# Binder mutations at a strand-and-loop site on glycine cleavage system H protein

A phenylalanine on a strand of glycine cleavage system H protein offers an aromatic surface amid glutamates and valines. This site is the target of an 82-residue minibinder that meets it with two helices. Every structure and binding outcome here is computed, not measured.

Target sequence: MKFTEEHEWLRAEDDVIVVGITEHATTQLGDIVFVELPEVGTTVVKDEEIVVIESVKAASDIMAPIDGEIVEVNTALTDNPGLANDDAIGDGWFFKIKPSDPSQMDGLMDEAAYNKLIS

Starting binder: MSKKEREEAIELTEEYIAEAVERLIKYGVDKLELKKLLKETSGDKNSKDYKHYESEYNETKKRIKRELKRFRNYKAELLRLQ

This is the structural model for those sequences.
């Protein structure tokens, strides 16, 4: 599992990468009340804002962690945004991306590096 | 503003926030349903059904954008009152 400084987690699953936000991120945001997901089929570039997250306390965007195409989004977050808080690492995933350059994963943090960052 | 007036404004603003959340979730679900209908009818993009769903899909996107702006304004007002 890989991580970004923006508190995204990335898990490889066959030829796609599953992306969500860490438990640390959900603690900082508080209760999530609205998520706007990208359109499936959208081509994105690393650091492009692609997800809007709203809580009563805060707003945050998810940036594309790598270049690629959005191939799936978690529509459960549309009618149950709190799933992102309740199961951030599991069922609370946001989108799946097919990387245009898989080597971009090599520049991301592993769990030990991420845990050091948030300590 | 008096303490009572401020407390009443907070309660009203919290009510508006709750209503905005309900609308955002509803519109998000509407958008998903319209996207499915667009996919199901995409074999004939000149059909009345496809054009109707496309119009409703675009209008739903506009509703989300407007409601999100309202929601953010209510959040800002709540912070100001506290």

Mutations are always in the binder, and target residues are marked as such. Each variant is compared with the reference, the best design up to that point, which is initially the starting binder.

## 1. G28Y + V29N + K35Y

Relative to the reference, G28Y + V29N + K35Y sharply lowers predicted affinity. In helix 1 of the reference, G28 grazes target T78, V29 rests against target D79, and K35 forms a salt bridge with target E39. The variant has no reliable placement on the target. Crowding at position 28 is one possible cause, but the mutations cannot be separated.

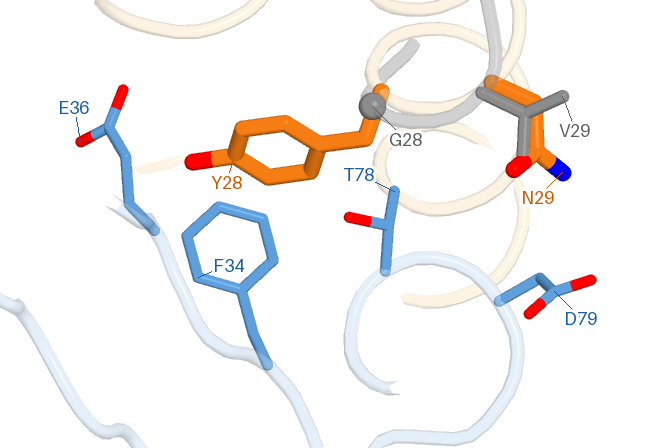
G28Y and V29N overlaid on the reference pose near target F34, E36, T78 and D79, with old side chains gray, new ones orange and target residues blue. Only one of the repeated predictions is pictured each time, with dashes for its possible hydrogen bonds; the text goes by what most predictions agree on, which may be fewer bonds.

## 2. L24Q

With L24Q, we see much looser binding in the model. L24, in helix 1, lies against the ring of target F34, whereas the glutamine variant finds no dependable binding mode. A polar amide is probably a poor partner for this nonpolar surface.

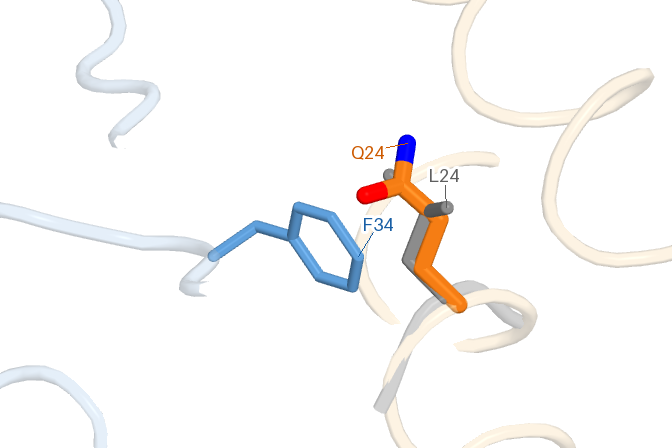
L24Q overlaid on the reference pose beside target F34.

## 3. I25V + F71Y + K75A

After I25V + F71Y + K75A, the binder is predicted to hold the target far more loosely. In the reference, I25 contacts target P81 and F71 covers target V33 and E54. K75, in helix 2, pairs with target E54 and hydrogen-bonds to the backbone of target S55 and A58. Alanine can make neither polar interaction, which may contribute to the variant's uncertain placement.

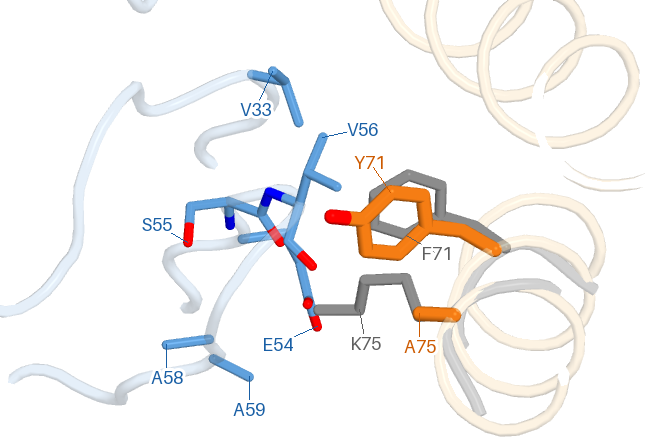
K75A and F71Y overlaid on the reference pose near target V33, E54, S55 and A58.

## 4. G28V + Y57I

G28V + Y57I greatly weakens modelled binding and leaves the complex ill defined. Valine adds bulk where G28 approaches target T78, while isoleucine lacks the hydroxyl that lets Y57 hydrogen-bond to target E39. Either change could be responsible.

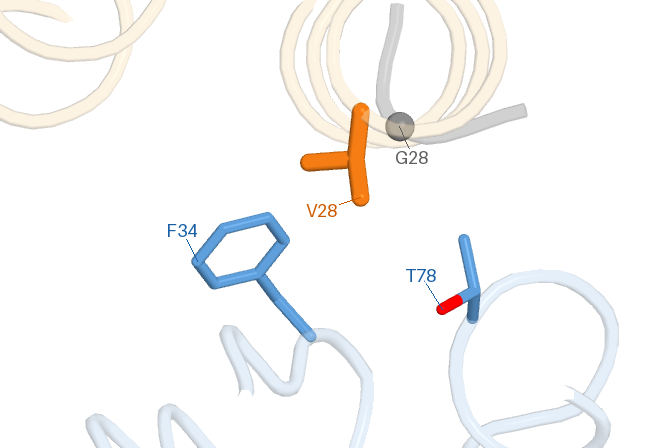
G28V near target F34 and T78.

## 5. L24A

If L24A were made, binding would probably be compromised. Alanine still touches target F34, and the predicted loss is smaller than with glutamine. A methyl group presumably keeps the contact nonpolar but covers less of the ring than leucine does.

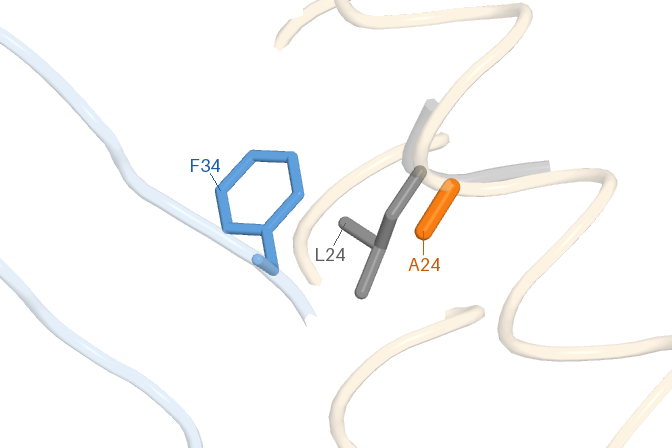
L24A beside target F34.

## 6. V21I + L32K

Against the reference, V21I + L32K markedly reduces predicted affinity, and no credible complex emerges. In helix 1, V21 normally meets target V33, and L32 nestles against target T75 and T78. Lysine may bring a charge into a snug contact, although the larger isoleucine could also interfere.

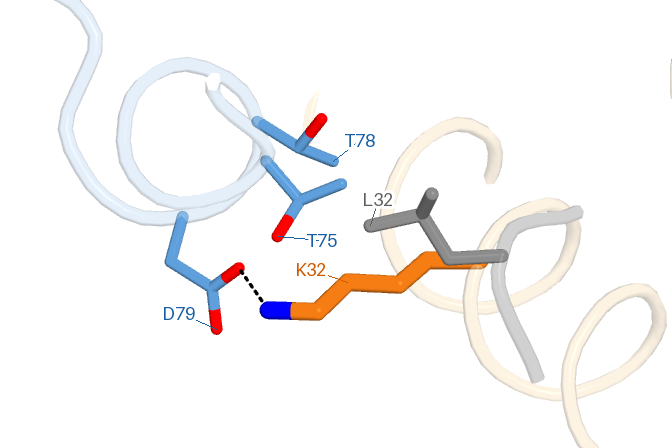
L32K near target T75, T78 and D79.

## 7. L24D + K35T

Introducing L24D + K35T gives much looser computed binding, with no settled orientation. Threonine cannot retain the salt bridge from K35 to target E39, and aspartate replaces the leucine at target F34 with a charge. The latter fits the effect of L24Q, though it is not isolated here.

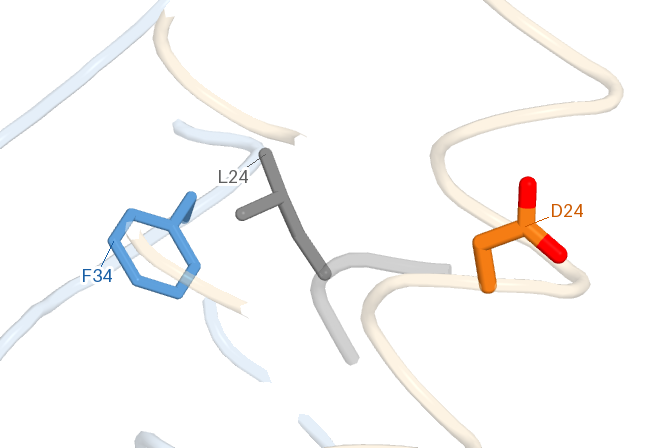
L24D overlaid on the reference pose beside target F34.

## 8. L32I + I64K + L68R

After L32I + I64K + L68R, the predicted hold on the target is far weaker. I64 and L68, in helix 2, both contact target F34 in the reference, and L68 also reaches target E54. The variant cannot be placed reliably, perhaps because charges disrupt the nonpolar cover over the ring. L32I also reshapes the side chain facing target T75 and T78.

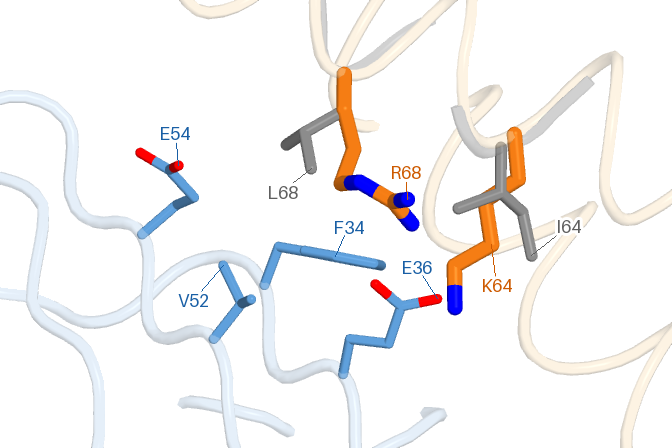
L68R and I64K overlaid on the reference pose near target F34, E36, V52 and E54.

## 9. K75R

K75R strengthens predicted binding. Arginine preserves the salt bridge with target E54, the hydrogen bonds to the backbone of target S55 and A58, and the contact with target V56. It also settles against target K57 and A58, suggesting that its broad, flat guanidinium group fits this loop more fully. This variant becomes the reference.

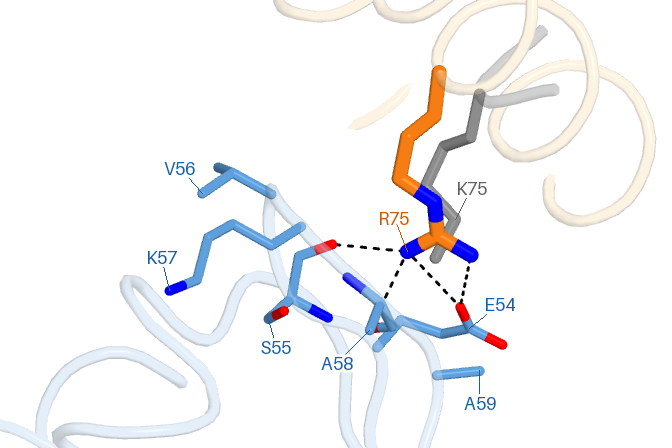
K75R beside target E54, S55, V56, K57 and A58.

## 10. K31R + R75M

Making K31R + R75M would probably impair binding severely, as the model yields no trustworthy complex. K31 only brushes target E36 in this reference, whereas R75 is closely engaged with target E54 and the adjoining loop. Methionine is long but lacks charge and side-chain hydrogen-bond donors, making it the likelier cause.

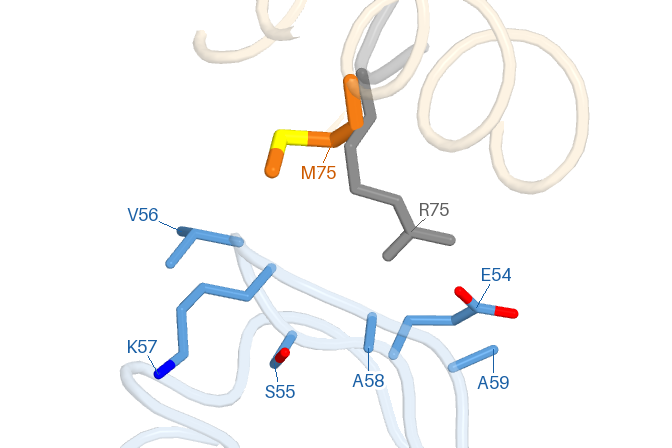
R75M overlaid on the reference pose near target E54, S55, K57 and A58.

## 11. K35N + R63K + K65R

Compared with the reference, K35N + R63K + K65R raises predicted affinity. The salt bridge from K35 to target E39 disappears, and none of the new side chains touches the target consistently. The contacts do not explain the gain, but they suggest that this bridge is dispensable. All three mutations carry into the new reference.

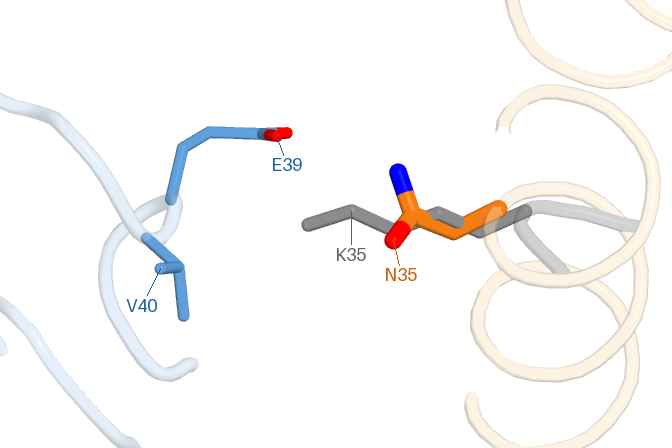
K35N near target E39 and V40.

## 12. E54L + I64T + R75K

With E54L + I64T + R75K, modelled binding is much looser and the placement doubtful. The binder's own E54 has no stable target contact, and I64 lightly touches target F34 and E36. R75K undoes a favorable mutation at the target loop. Because lysine supported a defined complex in the starting binder, the other mutations may well contribute.

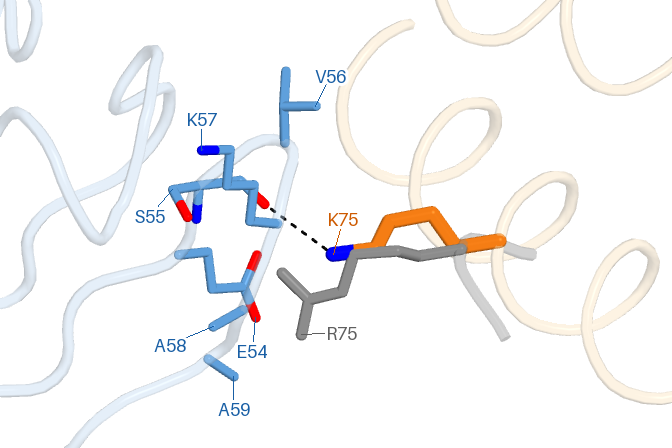
R75K beside target E54, S55, K57 and A58.

## 13. R72N

After R72N, the binder is expected to grip the target far more weakly. R72, in helix 2, lies along target E54 and forms a salt bridge with it. The shorter, neutral asparagine gives no well-defined complex, which suggests that this position needs reach, positive charge or both.

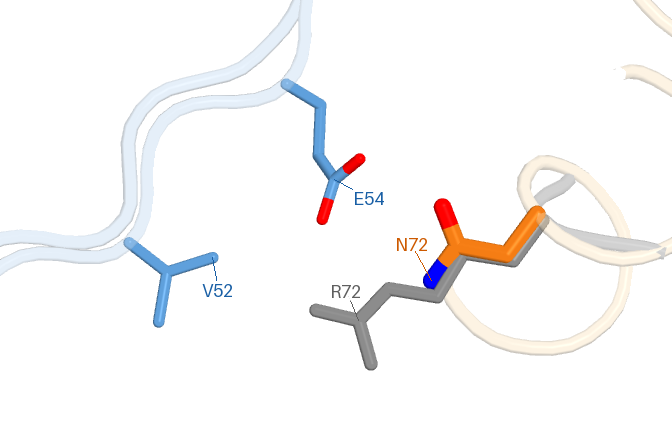
R72N overlaid on the reference pose near target V52 and E54.

## 14. V29I + F71L

V29I + F71L substantially weakens predicted binding and leaves the docking uncertain. Isoleucine enlarges the side chain at target D79, and leucine removes the ring that spans target V33 and E54. Both remain hydrophobic, so shape appears to matter at one or both positions.

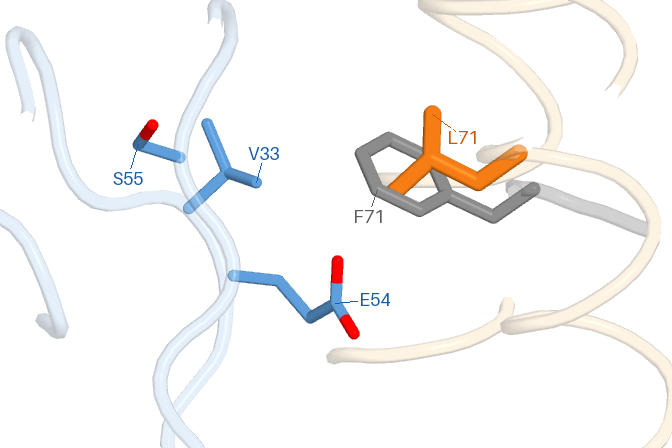
F71L near target V33, E54 and S55.

## 15. N35S + K39R

If N35S + K39R were introduced, binding would probably improve. Neither original helix 1 residue has a lasting target contact. S35 now hydrogen-bonds to target E39, the binder's R39 skims target E39 and V40, and I64 regains firm contact with target F34. The serine hydroxyl and positive arginine both suit this acidic edge, so neither earns sole credit. This variant becomes the reference.

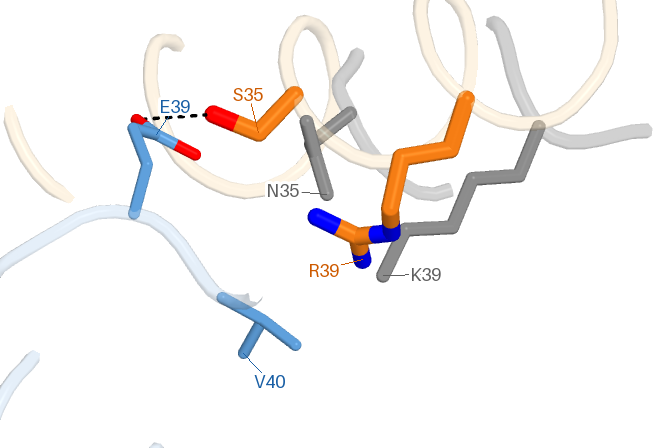
K39R and N35S near target E39 and V40.

## 16. K31D + R65L + F71K

Taking the reference as the baseline, K31D + R65L + F71K steeply lowers computed affinity, with no convincing binding mode. K31 and R65 both form salt bridges with target E36 in this reference. Aspartate would be expected to repel that glutamate, leucine cannot pair with it, and lysine replaces the ring over target V33. Their individual effects remain unresolved.

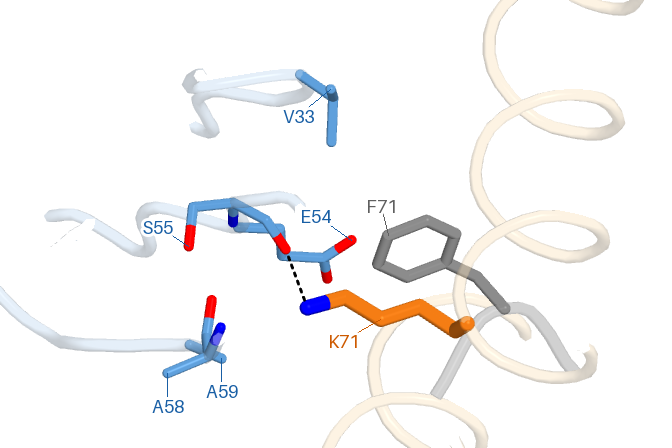
F71K near target V33, E54, S55 and A58.

## 17. R65Y + R72Q

Introducing R65Y + R72Q produces far looser predicted binding and an unreliable complex. The mutations remove the charges that pair with target E36 and E54, respectively. Glutamine is longer than asparagine but equally neutral, so the result is consistent with a need for charge at position 72, though R65Y confounds the comparison.

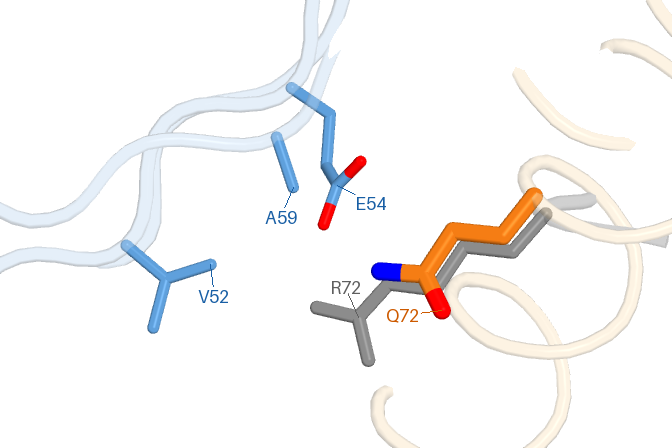
R72Q overlaid on the reference pose near target V52, E54 and A59.

## 18. L24V + L79I

After L24V + L79I, the modelled grip is much weaker and the binder's position unclear. L79, in helix 2, only grazes target K57, whereas L24 sits against target F34. Valine branches close to the backbone and may fit the ring or the helix poorly. Size alone would not explain the result, since the smaller alanine retained that contact, and L79I may contribute.

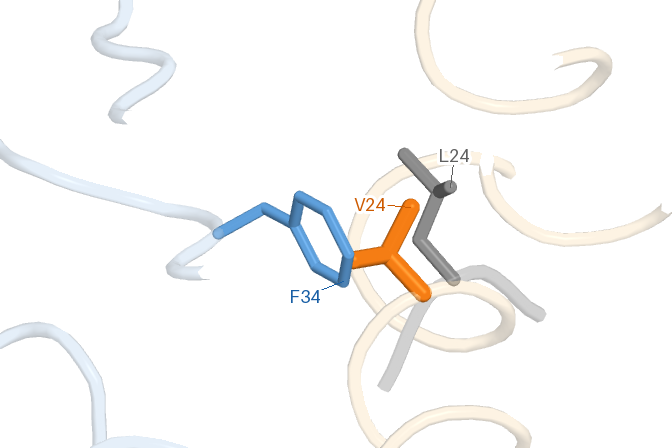
L24V overlaid on the reference pose beside target F34.

## 19. L24N + F71W

L24N + F71W severely weakens predicted binding, and no dependable placement remains. Asparagine presents an amide to target F34, as glutamine did, while tryptophan enlarges the ring facing target V33 and E54. The polar mutation might suffice, so tryptophan cannot be judged separately.

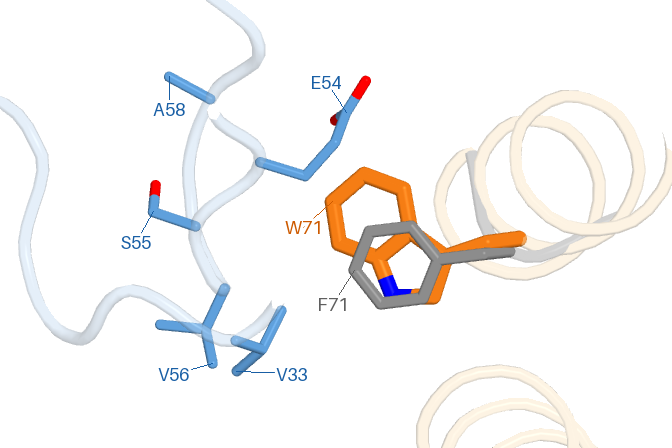
F71W near target V33, E54, S55 and V56.

## What the target favors

The best design is variant 15, which differs from the start by K35S + K39R + R63K + K65R + K75R. Its interface is modelled with confidence, and its predicted binding is far stronger than that of the starting binder.

Final binder: MSKKEREEAIELTEEYIAEAVERLIKYGVDKLELSKLLRETSGDKNSKDYKHYESEYNETKKKIRRELKRFRNYRAELLRLQ

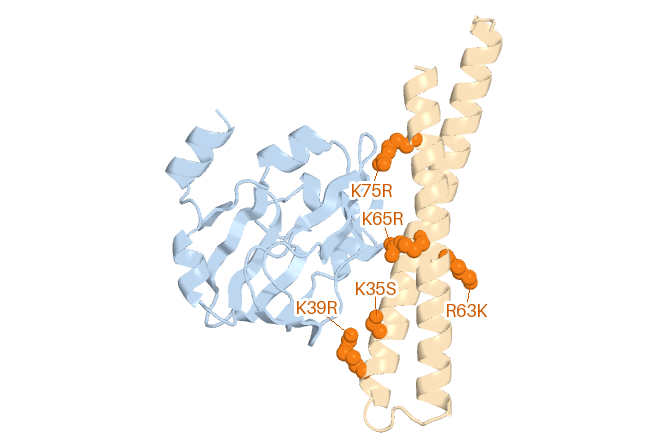
The final complex, with the target pale blue, the binder pale orange and side chains that differ from the start shown as orange spheres.

The predictions favor a nonpolar center, with binder L24, I64 and L68 around target F34, and V21 and F71 against target V33. Leucine is the preferred residue among those tried at position 24. Phenylalanine is retained at 71, although its replacements were never tested alone. Binder I25 and L32 extend the hydrophobic contact to target T75, T78, D79 and P81.

Around this center, the models favor positive charges and hydrogen-bond donors. Binder R72 and R75 pair with target E54, and arginine outperforms lysine at 75, where it also lines the adjoining target loop. Binder K31 and R65 pair with target E36, while S35 and Y57 hydrogen-bond to target E39.

The predictions argue most directly against making position 24 polar or small and against replacing R72 with a short, neutral residue. With less certainty, because the mutations came in combination, they also disfavor bulk at 28, charges at 32, 64, 68 or 71, and loss of positive charge at 31, 65 or 75.